User: The target is a bacterial MazG nucleotide pyrophosphohydrolase domain-containing protein: MTDNEKKDLIKTSWALHAQVERGYLNHQAKQGDDDWLEKQRLLLADMALHLLQTAMLPGEIKSERLRDNLHAVLTISDQFLPQADLKKATEKIYSE

The starting antibody Fv is: VH: QVQLVQSGAEVKKPGASVKVSCKASGYTFTLYTINWVRQAPGQGLEWMGDIEISDGETQYDKKFQGRVTMTRDTSISTAYMELSRLRSDDTAVYYCARGLGGKLGEPGMAVWGQGTTVTVSS VL: DIQMTQSPSFLSASVGDRVTITCRASQGIDDYIAWYQQKPEKAPKRLIYAADLLDSGVPSRFSGSGSGTEFTLTISSLQPEDFATYYCQQLYDYPWTFGQGTKLEIK

Here is the predicted structure of the unmutated complex.
Amino acid sequence: MTDNEKKDLIKTSWALHAQVERGYLNHQAKQGDDDWLEKQRLLLADMALHLLQTAMLPGEIKSERLRDNLHAVLTISDQFLPQADLKKATEKIYSE
Amino acid sequence: QVQLVQSGAEVKKPGASVKVSCKASGYTFTLYTINWVRQAPGQGLEWMGDIEISDGETQYDKKFQGRVTMTRDTSISTAYMELSRLRSDDTAVYYCARGLGGKLGEPGMAVWGQGTTVTVSS
Amino acid sequence: DIQMTQSPSFLSASVGDRVTITCRASQGIDDYIAWYQQKPEKAPKRLIYAADLLDSGVPSRFSGSGSGTEFTLTISSLQPEDFATYYCQQLYDYPWTFGQGTKLEIK
Repeated sequence: MTDNEKKDLIKTSWALHAQVERGYLNHQAKQGDDDWLEKQRLLLADMALHLLQTAMLPGEIKSERLRDNLHAVLTISDQFLPQADLKKATEKIYSE
Repeated sequence: QVQLVQSGAEVKKPGASVKVSCKASGYTFTLYTINWVRQAPGQGLEWMGDIEISDGETQYDKKFQGRVTMTRDTSISTAYMELSRLRSDDTAVYYCARGLGGKLGEPGMAVWGQGTTVTVSS
Repeated sequence: DIQMTQSPSFLSASVGDRVTITCRASQGIDDYIAWYQQKPEKAPKRLIYAADLLDSGVPSRFSGSGSGTEFTLTISSLQPEDFATYYCQQLYDYPWTFGQGTKLEIK
């Protein structure tokens, strides 16, 4: 992937982040509401865009940024996968 | 409700230091940067520096190098900017603003704090 | 450091006019520029990022263009609420420098 292709990918991710975050912030659901998980899908998509940015930035991946990204993704995903006990995974990310 | 709320106005004497806080809410604090921008009365915007919240890495404009320290406390989602050896031309409104961060460039800041007025007078 | 030079520094125009504000970078910055609007005693509001991408909630009369060293912010039909100071900011290389600003007054 060329440097120009990486820059275009990152620029596209900025536009997608703006759309998705605005959708999340405008969503009125509160925890316990019927549409809470729909709101959480938007937050999960936003965190995935941050992970794309973490992966595509030049140089070595910044370990602390990657850990925080994965923690966010797993924390949100736990709501969709209640039987998977994703808390154990989040603890292991930081236990090195 | 992405929000940055700053500490209140400060009046300082020349030679003192000031520490401004910026509390974030409504988003995942550690995945963004916080920029600090100041504006002297009747003047334009002046970028001072930023901090990558995940690892605390900072970049400062050389104009402030040696006088500015930017820090964060992730446990309370708060960023700080401390400016030392104040002089009268440091009188300004100081803003914090959220950035996305990155070596391939930055889209700029869509979320800003309300500003903190710092007055340095003899 | 990359210098950002805005022109004009001051502009007076009538409601309905087409207004163009320019920024020139002292070196190539690709499309890494943002435009901000600031009203008195308020924080800046980002209008445009990546040279030509409009923020959500910003009226479509605002547009950005340019690449490399020359950039413009255009208001296609000026409205009374567009009275403000406008800033460009380069986001290509540290420090993230601002232009000096353009004060737009409505006649």

How does it sit?

Advisor: All contacts and outcomes here come from computed structures scored at the interface, not from measurements. Numbering is sequential along each chain, and residues not marked heavy or light are the target's.

The site is mostly helical. Heavy L31 lies against M47, H50, D68 and N69. Heavy L100 and P107 surround target W14, together with light Y32, Y49 and A50. Salt bridges reach K11, E21, K62 and R65.

User: What does light A50N do?

Advisor: The alanine rests on W14. Predicted binding is much weaker. Asparagine meets K11 instead, and light Y32 and Y49 also lose target W14, suggesting that a larger side chain disturbs this cluster.

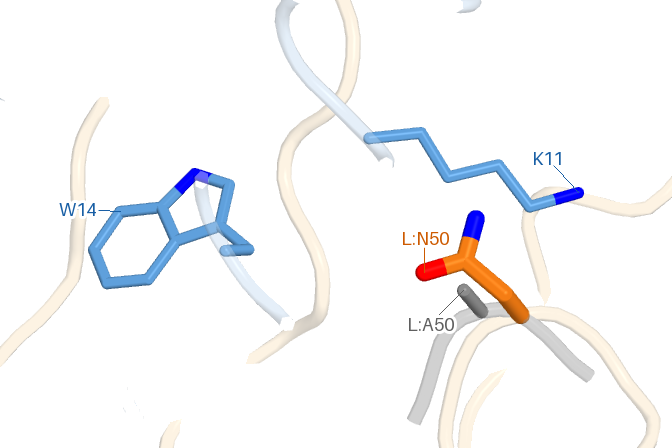
Light A50N, with the old side chain gray, the new one orange, and target K11 and W14 blue. Dashes in these pictures mark polar contacts in a single prediction; the text counts only contacts that most of the models share.

User: And heavy L31Y?

Advisor: Besides its packing, the leucine makes a backbone hydrogen bond to H50. This mutant is a far poorer predicted binder. Tyrosine reaches A72 but loses that bond, D68 and N69, perhaps because it is too long to sit as leucine does.

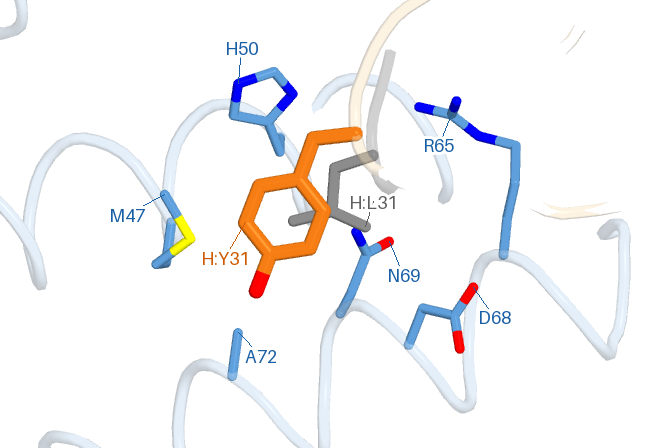
Heavy L31Y near target M47, H50, D68, N69 and A72.

User: What about heavy L31F+Y32W+L104D with light D31Y?

Advisor: Heavy L31 sits as described, heavy Y32 hydrogen-bonds to H17 and H50, heavy L104 touches K7 and P58, and light D31 pairs with K11. Predicted binding is reduced. The pose shifts: phenylalanine reaches L43 and I76, tryptophan meets M47, aspartate touches L57, and tyrosine bonds to the K7 and K11 backbone. The lost histidine bonds and salt bridge may outweigh these gains.

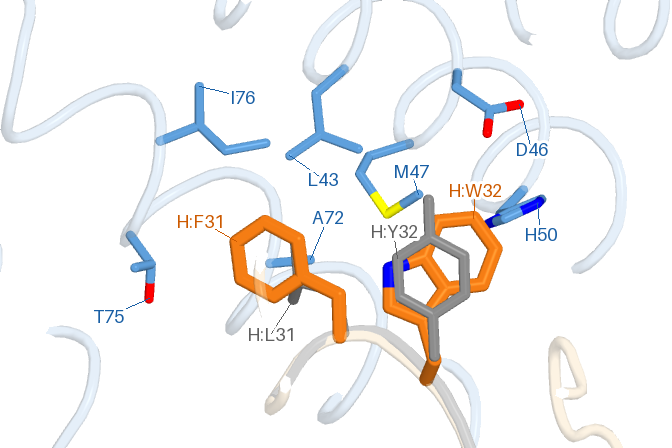
Heavy L31F+Y32W near target L43, M47, H50 and I76, with the old binder overlaid on the new pose.

User: Heavy T30H+L31T+Y32T+G105I?

Advisor: The first three positions cover the surface around H50 and D68, while the glycine grazes W14. The mutant is far inferior by the score. Isoleucine gains I10 and L57, but the other three scarcely engage the target, which probably costs more.

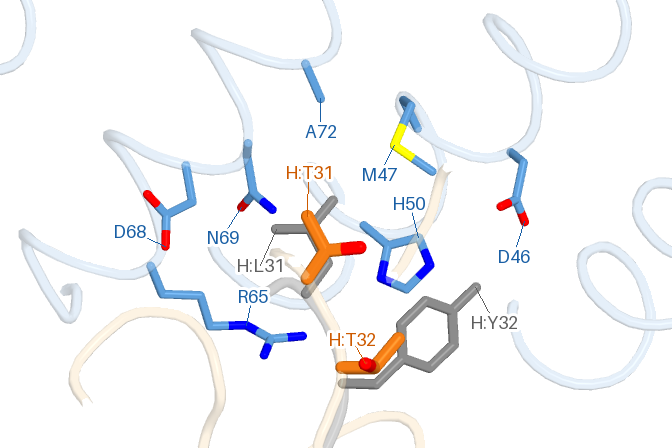
Heavy L31T+Y32T near target M47, H50, D68 and N69.

User: How does heavy P107L fare?

Advisor: The proline lies against W14. Predicted binding is greatly reduced. No reliable pose emerges, so contacts cannot explain it, though proline's rigidity may help shape the loop.

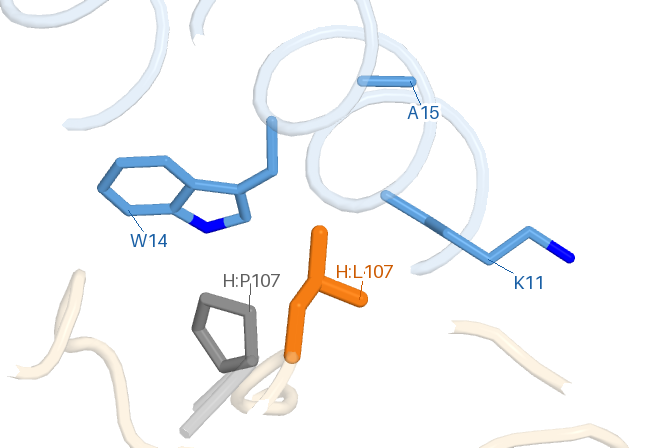
Heavy P107L near target K11, W14 and A15.

User: Heavy L100D?

Advisor: The leucine contacts W14 and H17. Predicted binding is far weaker. Aspartate makes a backbone bond to H50 but gives up that packing and sits near E21, where the two negative charges likely repel.

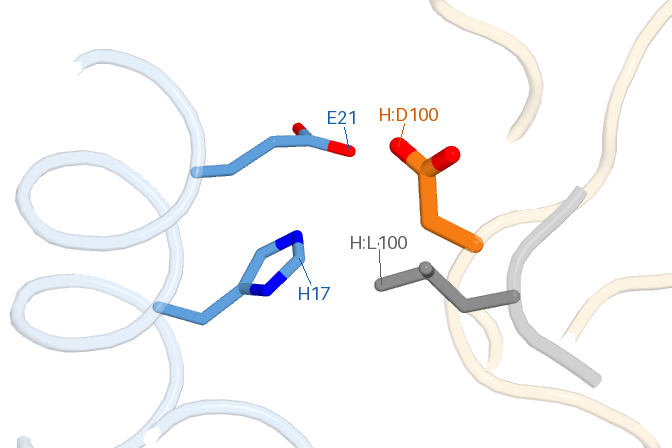
Heavy L100D near target H17 and E21, with the old binder overlaid on the new pose.

User: Light L53D?

Advisor: This leucine only brushes A15. Predicted binding is essentially unchanged. Aspartate finds no lasting partner, so little seems to be gained or lost.

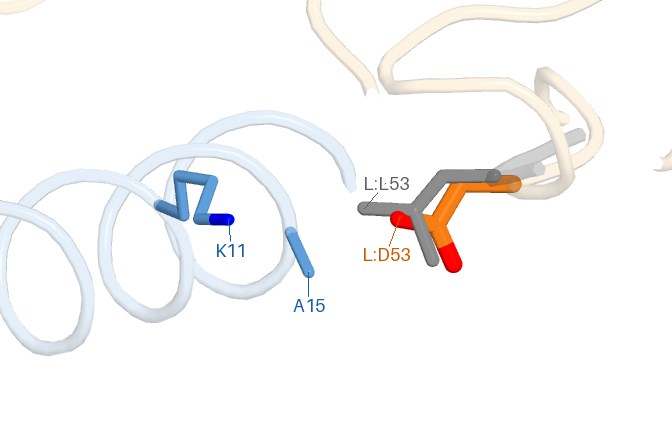
Light L53D near target K11 and A15.

User: What happens with heavy T28A+G101M?

Advisor: The threonine touches M47, and the glycine skims R65. The mutant scores about level with the start, which remains the current lead. Alanine keeps M47, and methionine adds I10, W14, Q53 and L57. The contacts do not explain why this extra packing brings no gain.

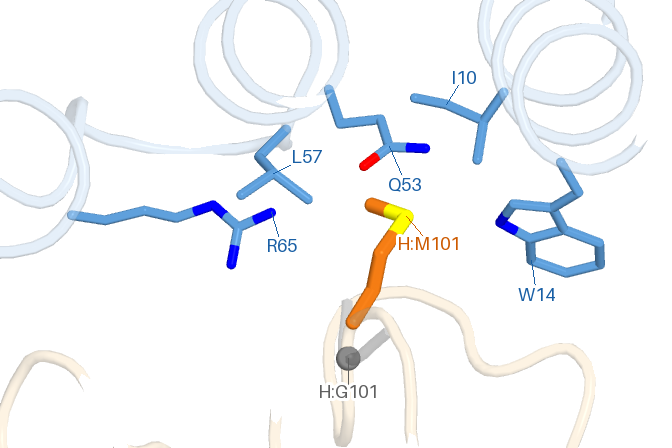
Heavy G101M near target I10, W14, Q53, L57 and R65.

User: Heavy L100M+E106Q?

Advisor: The leucine sits on W14 and H17, while the glutamate hardly reaches W14. Predicted binding is improved, making this the current lead. Methionine keeps H17, glutamine stays marginal, and light A50 loses W14, so the contacts offer no clear reason. Methionine's flexibility or removal of the charge could contribute.

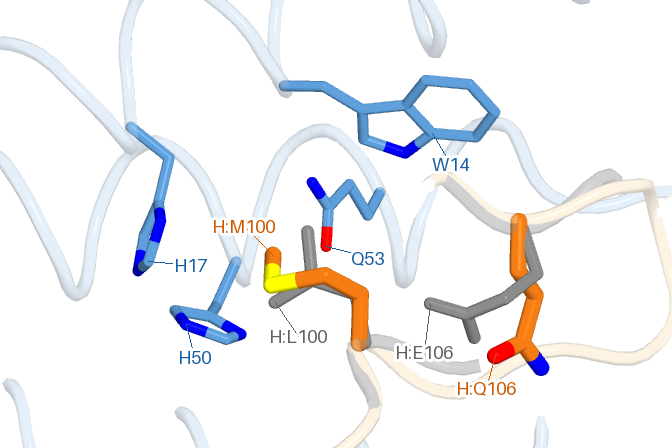
Heavy L100M+E106Q near target W14, H17, H50 and Q53.

User: Heavy T28F on that background?

Advisor: The threonine contacts only M47. Predicted binding is stronger, and the swap is kept. Phenylalanine spans L43, M47, A72 and I76. Covering this hydrophobic patch likely outweighs the loss of heavy Y32's bond to H17.

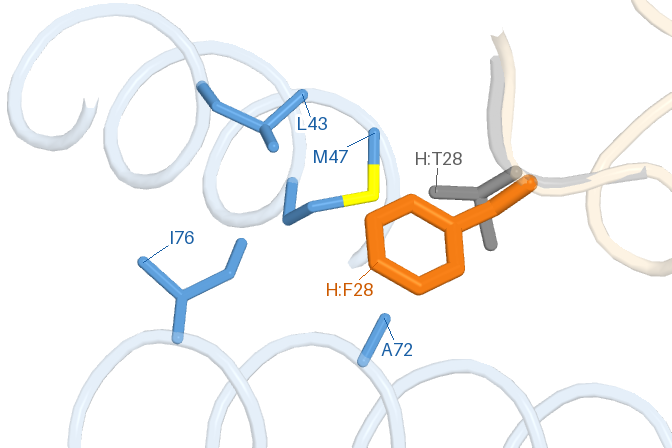
Heavy T28F near target L43, M47, A72 and I76.

User: And heavy F28T+M100R+K103Y+Q106E?

Advisor: Phenylalanine covers that patch, methionine touches H17, lysine has no steady partner, and glutamine grazes W14. This is a much poorer predicted binder than the current lead. Arginine bonds to Q53, tyrosine meets P58 and glutamate remains peripheral, but threonine leaves the patch nearly bare. That is a plausible cost, though no swap is isolated.

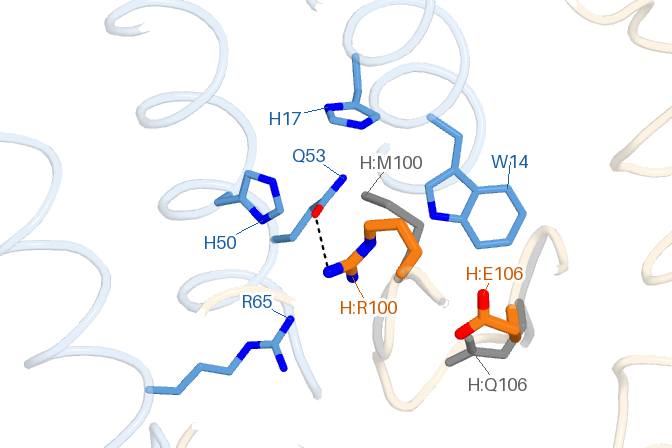
Heavy M100R+Q106E near target W14, H17, H50 and Q53.

User: Light Y32R?

Advisor: The tyrosine now lies against K11 and W14. The mutant is superior by the score and becomes the current lead. Arginine keeps W14 and hydrogen-bonds to the K7 backbone, while light A50 gains a backbone bond to K11. Arginine's long side chain probably lets it lie along the ring and still reach a polar partner.

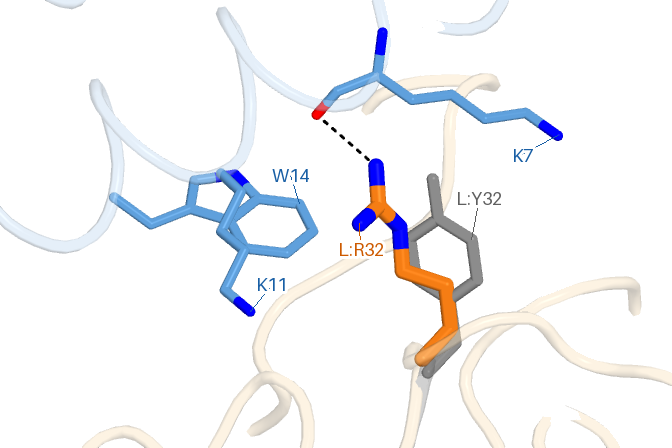
Light Y32R near target K7, K11 and W14.

User: What about light D52N?

Advisor: The aspartate forms a salt bridge with K11. Predicted binding stays about the same. Asparagine hydrogen-bonds to that lysine, apparently an adequate substitute, but the swap is not kept.

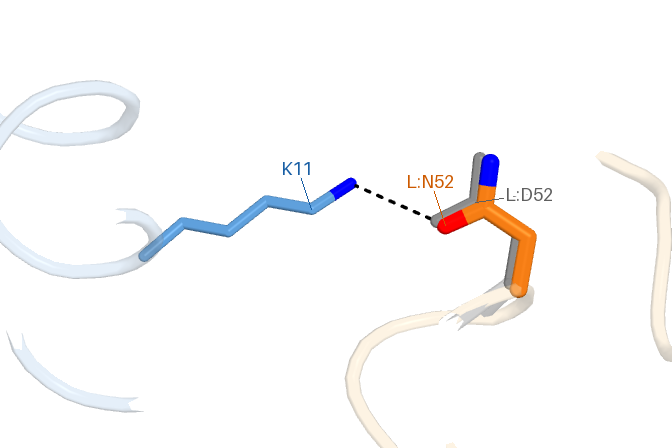
Light D52N near target K11.

User: Light A50E?

Advisor: The alanine touches W14 and K11, bonding to the latter through its backbone. Predicted binding is weaker. Glutamate touches both, but that bond disappears, as do light D52's salt bridge and light R32's bond to K7. Crowding seems to outweigh any attraction to the lysine.

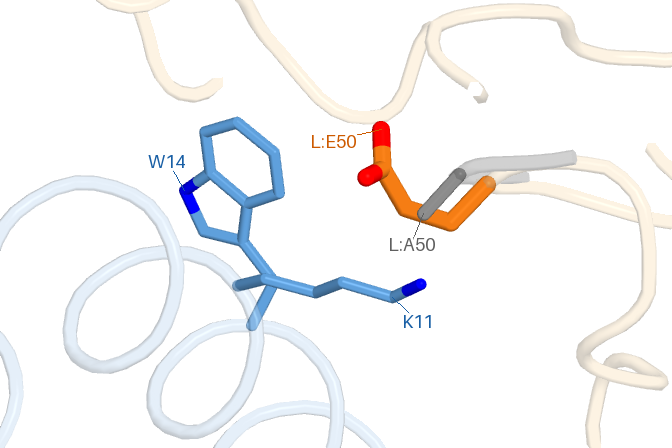
Light A50E near target K11 and W14.

User: Heavy E52W+K103Y+L104P+A110D?

Advisor: In the current lead, glutamate only skims R65, lysine touches P58, leucine meets K6, I10 and P58, and alanine has no stable contact. The mutant is a better predicted binder, and all four swaps carry forward. Tryptophan lies against R65, tyrosine against P58 and proline against K7, although aspartate approaches the like-charged E21. Heavy Y32 gains a bond to E21, and heavy S54 bonds to the E64 and R65 backbone. An aromatic face suits arginine's charged group and may help, but no single swap can be credited.

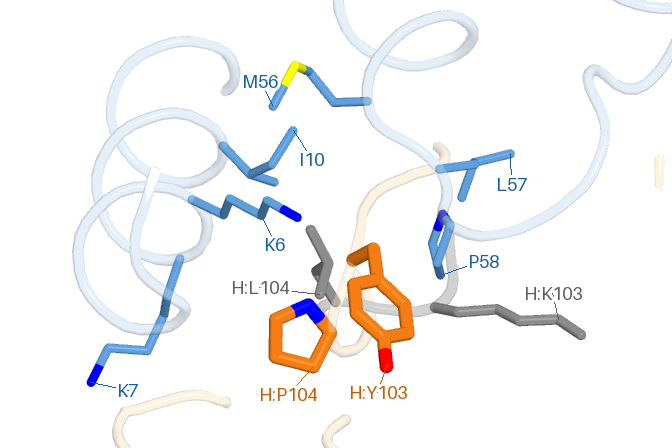
Heavy K103Y+L104P near target K6, K7, I10 and P58.

User: How about heavy L31H+W52Y?

Advisor: The leucine retains its original contacts, and the tryptophan rests on R65. Predicted binding is roughly unchanged, so the current lead stands. Histidine keeps leucine's partners and adds bonds to N69 and the D68 backbone, while tyrosine keeps R65. Losses elsewhere, including heavy F28's contact with I76, may cancel the gain.

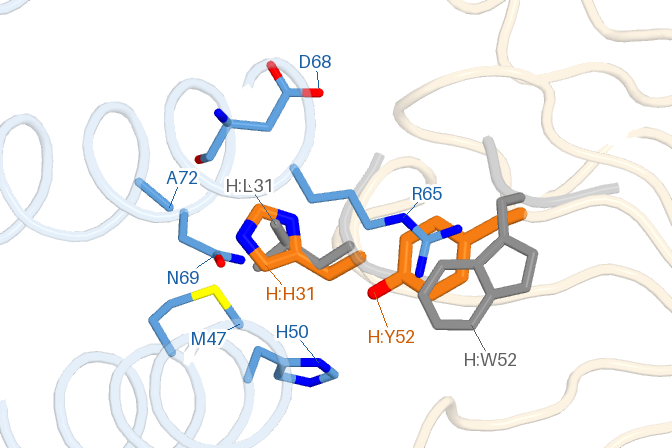
Heavy L31H+W52Y near target M47, H50, R65, D68 and N69.

User: Heavy F28I+M100A?

Advisor: Phenylalanine covers the hydrophobic patch, and methionine now reaches W14, H17, H50 and Q53. Predicted binding is sharply reduced. Isoleucine retains only M47 and alanine only W14. The smaller side chains probably leave gaps that new packing by heavy Y103 cannot offset.

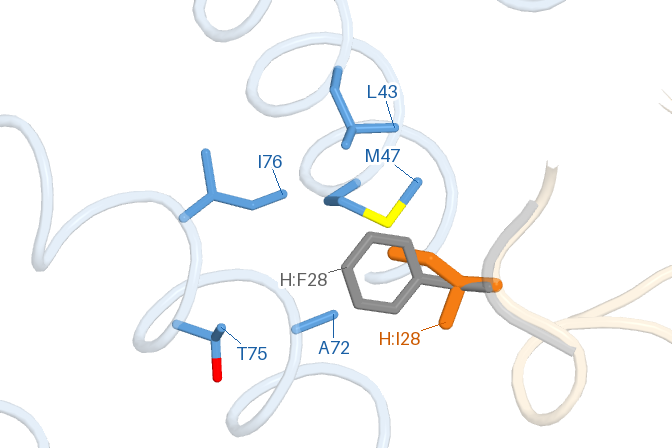
Heavy F28I near target L43, M47, A72 and I76.

User: Which design is best overall?

Advisor: The one carrying heavy T28F+E52W+L100M+K103Y+L104P+E106Q+A110D and light Y32R. It is a far better predicted binder than the start, with a confidently modelled interface.

Its sequence is: VH: QVQLVQSGAEVKKPGASVKVSCKASGYFFTLYTINWVRQAPGQGLEWMGDIWISDGETQYDKKFQGRVTMTRDTSISTAYMELSRLRSDDTAVYYCARGMGGYPGQPGMDVWGQGTTVTVSS VL: DIQMTQSPSFLSASVGDRVTITCRASQGIDDRIAWYQQKPEKAPKRLIYAADLLDSGVPSRFSGSGSGTEFTLTISSLQPEDFATYYCQQLYDYPWTFGQGTKLEIK

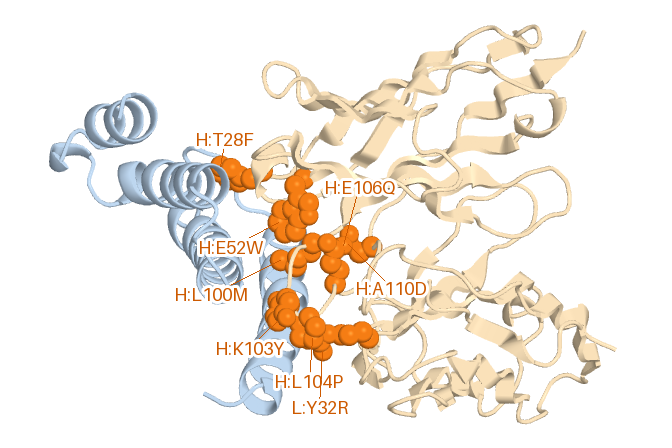
The final complex, with the target pale blue, the binder pale orange, and side chains that differ from the start as orange spheres.

User: What does this target want from a binder?

Advisor: The predictions favor an aromatic ring at heavy 28 over L43, M47, A72 and I76, and arginine at light 32 beside W14 and K7. Single swaps support both. Around W14, they also favor a small residue at light 50, proline at heavy 107 and a long nonpolar side chain at heavy 100.

Near H50, heavy 31 suits leucine and may tolerate histidine. Tyrosine at heavy 32 and an aromatic at heavy 52 against R65 also look useful, though that evidence comes from combined swaps. Acidic binder residues pair with K11, K62 and R65, and heavy R98 pairs with E21.

The predictions argue against enlarging light 50, putting tyrosine at heavy 31, aspartate at heavy 100 or leucine at heavy 107, and shrinking heavy 28 and 100 together.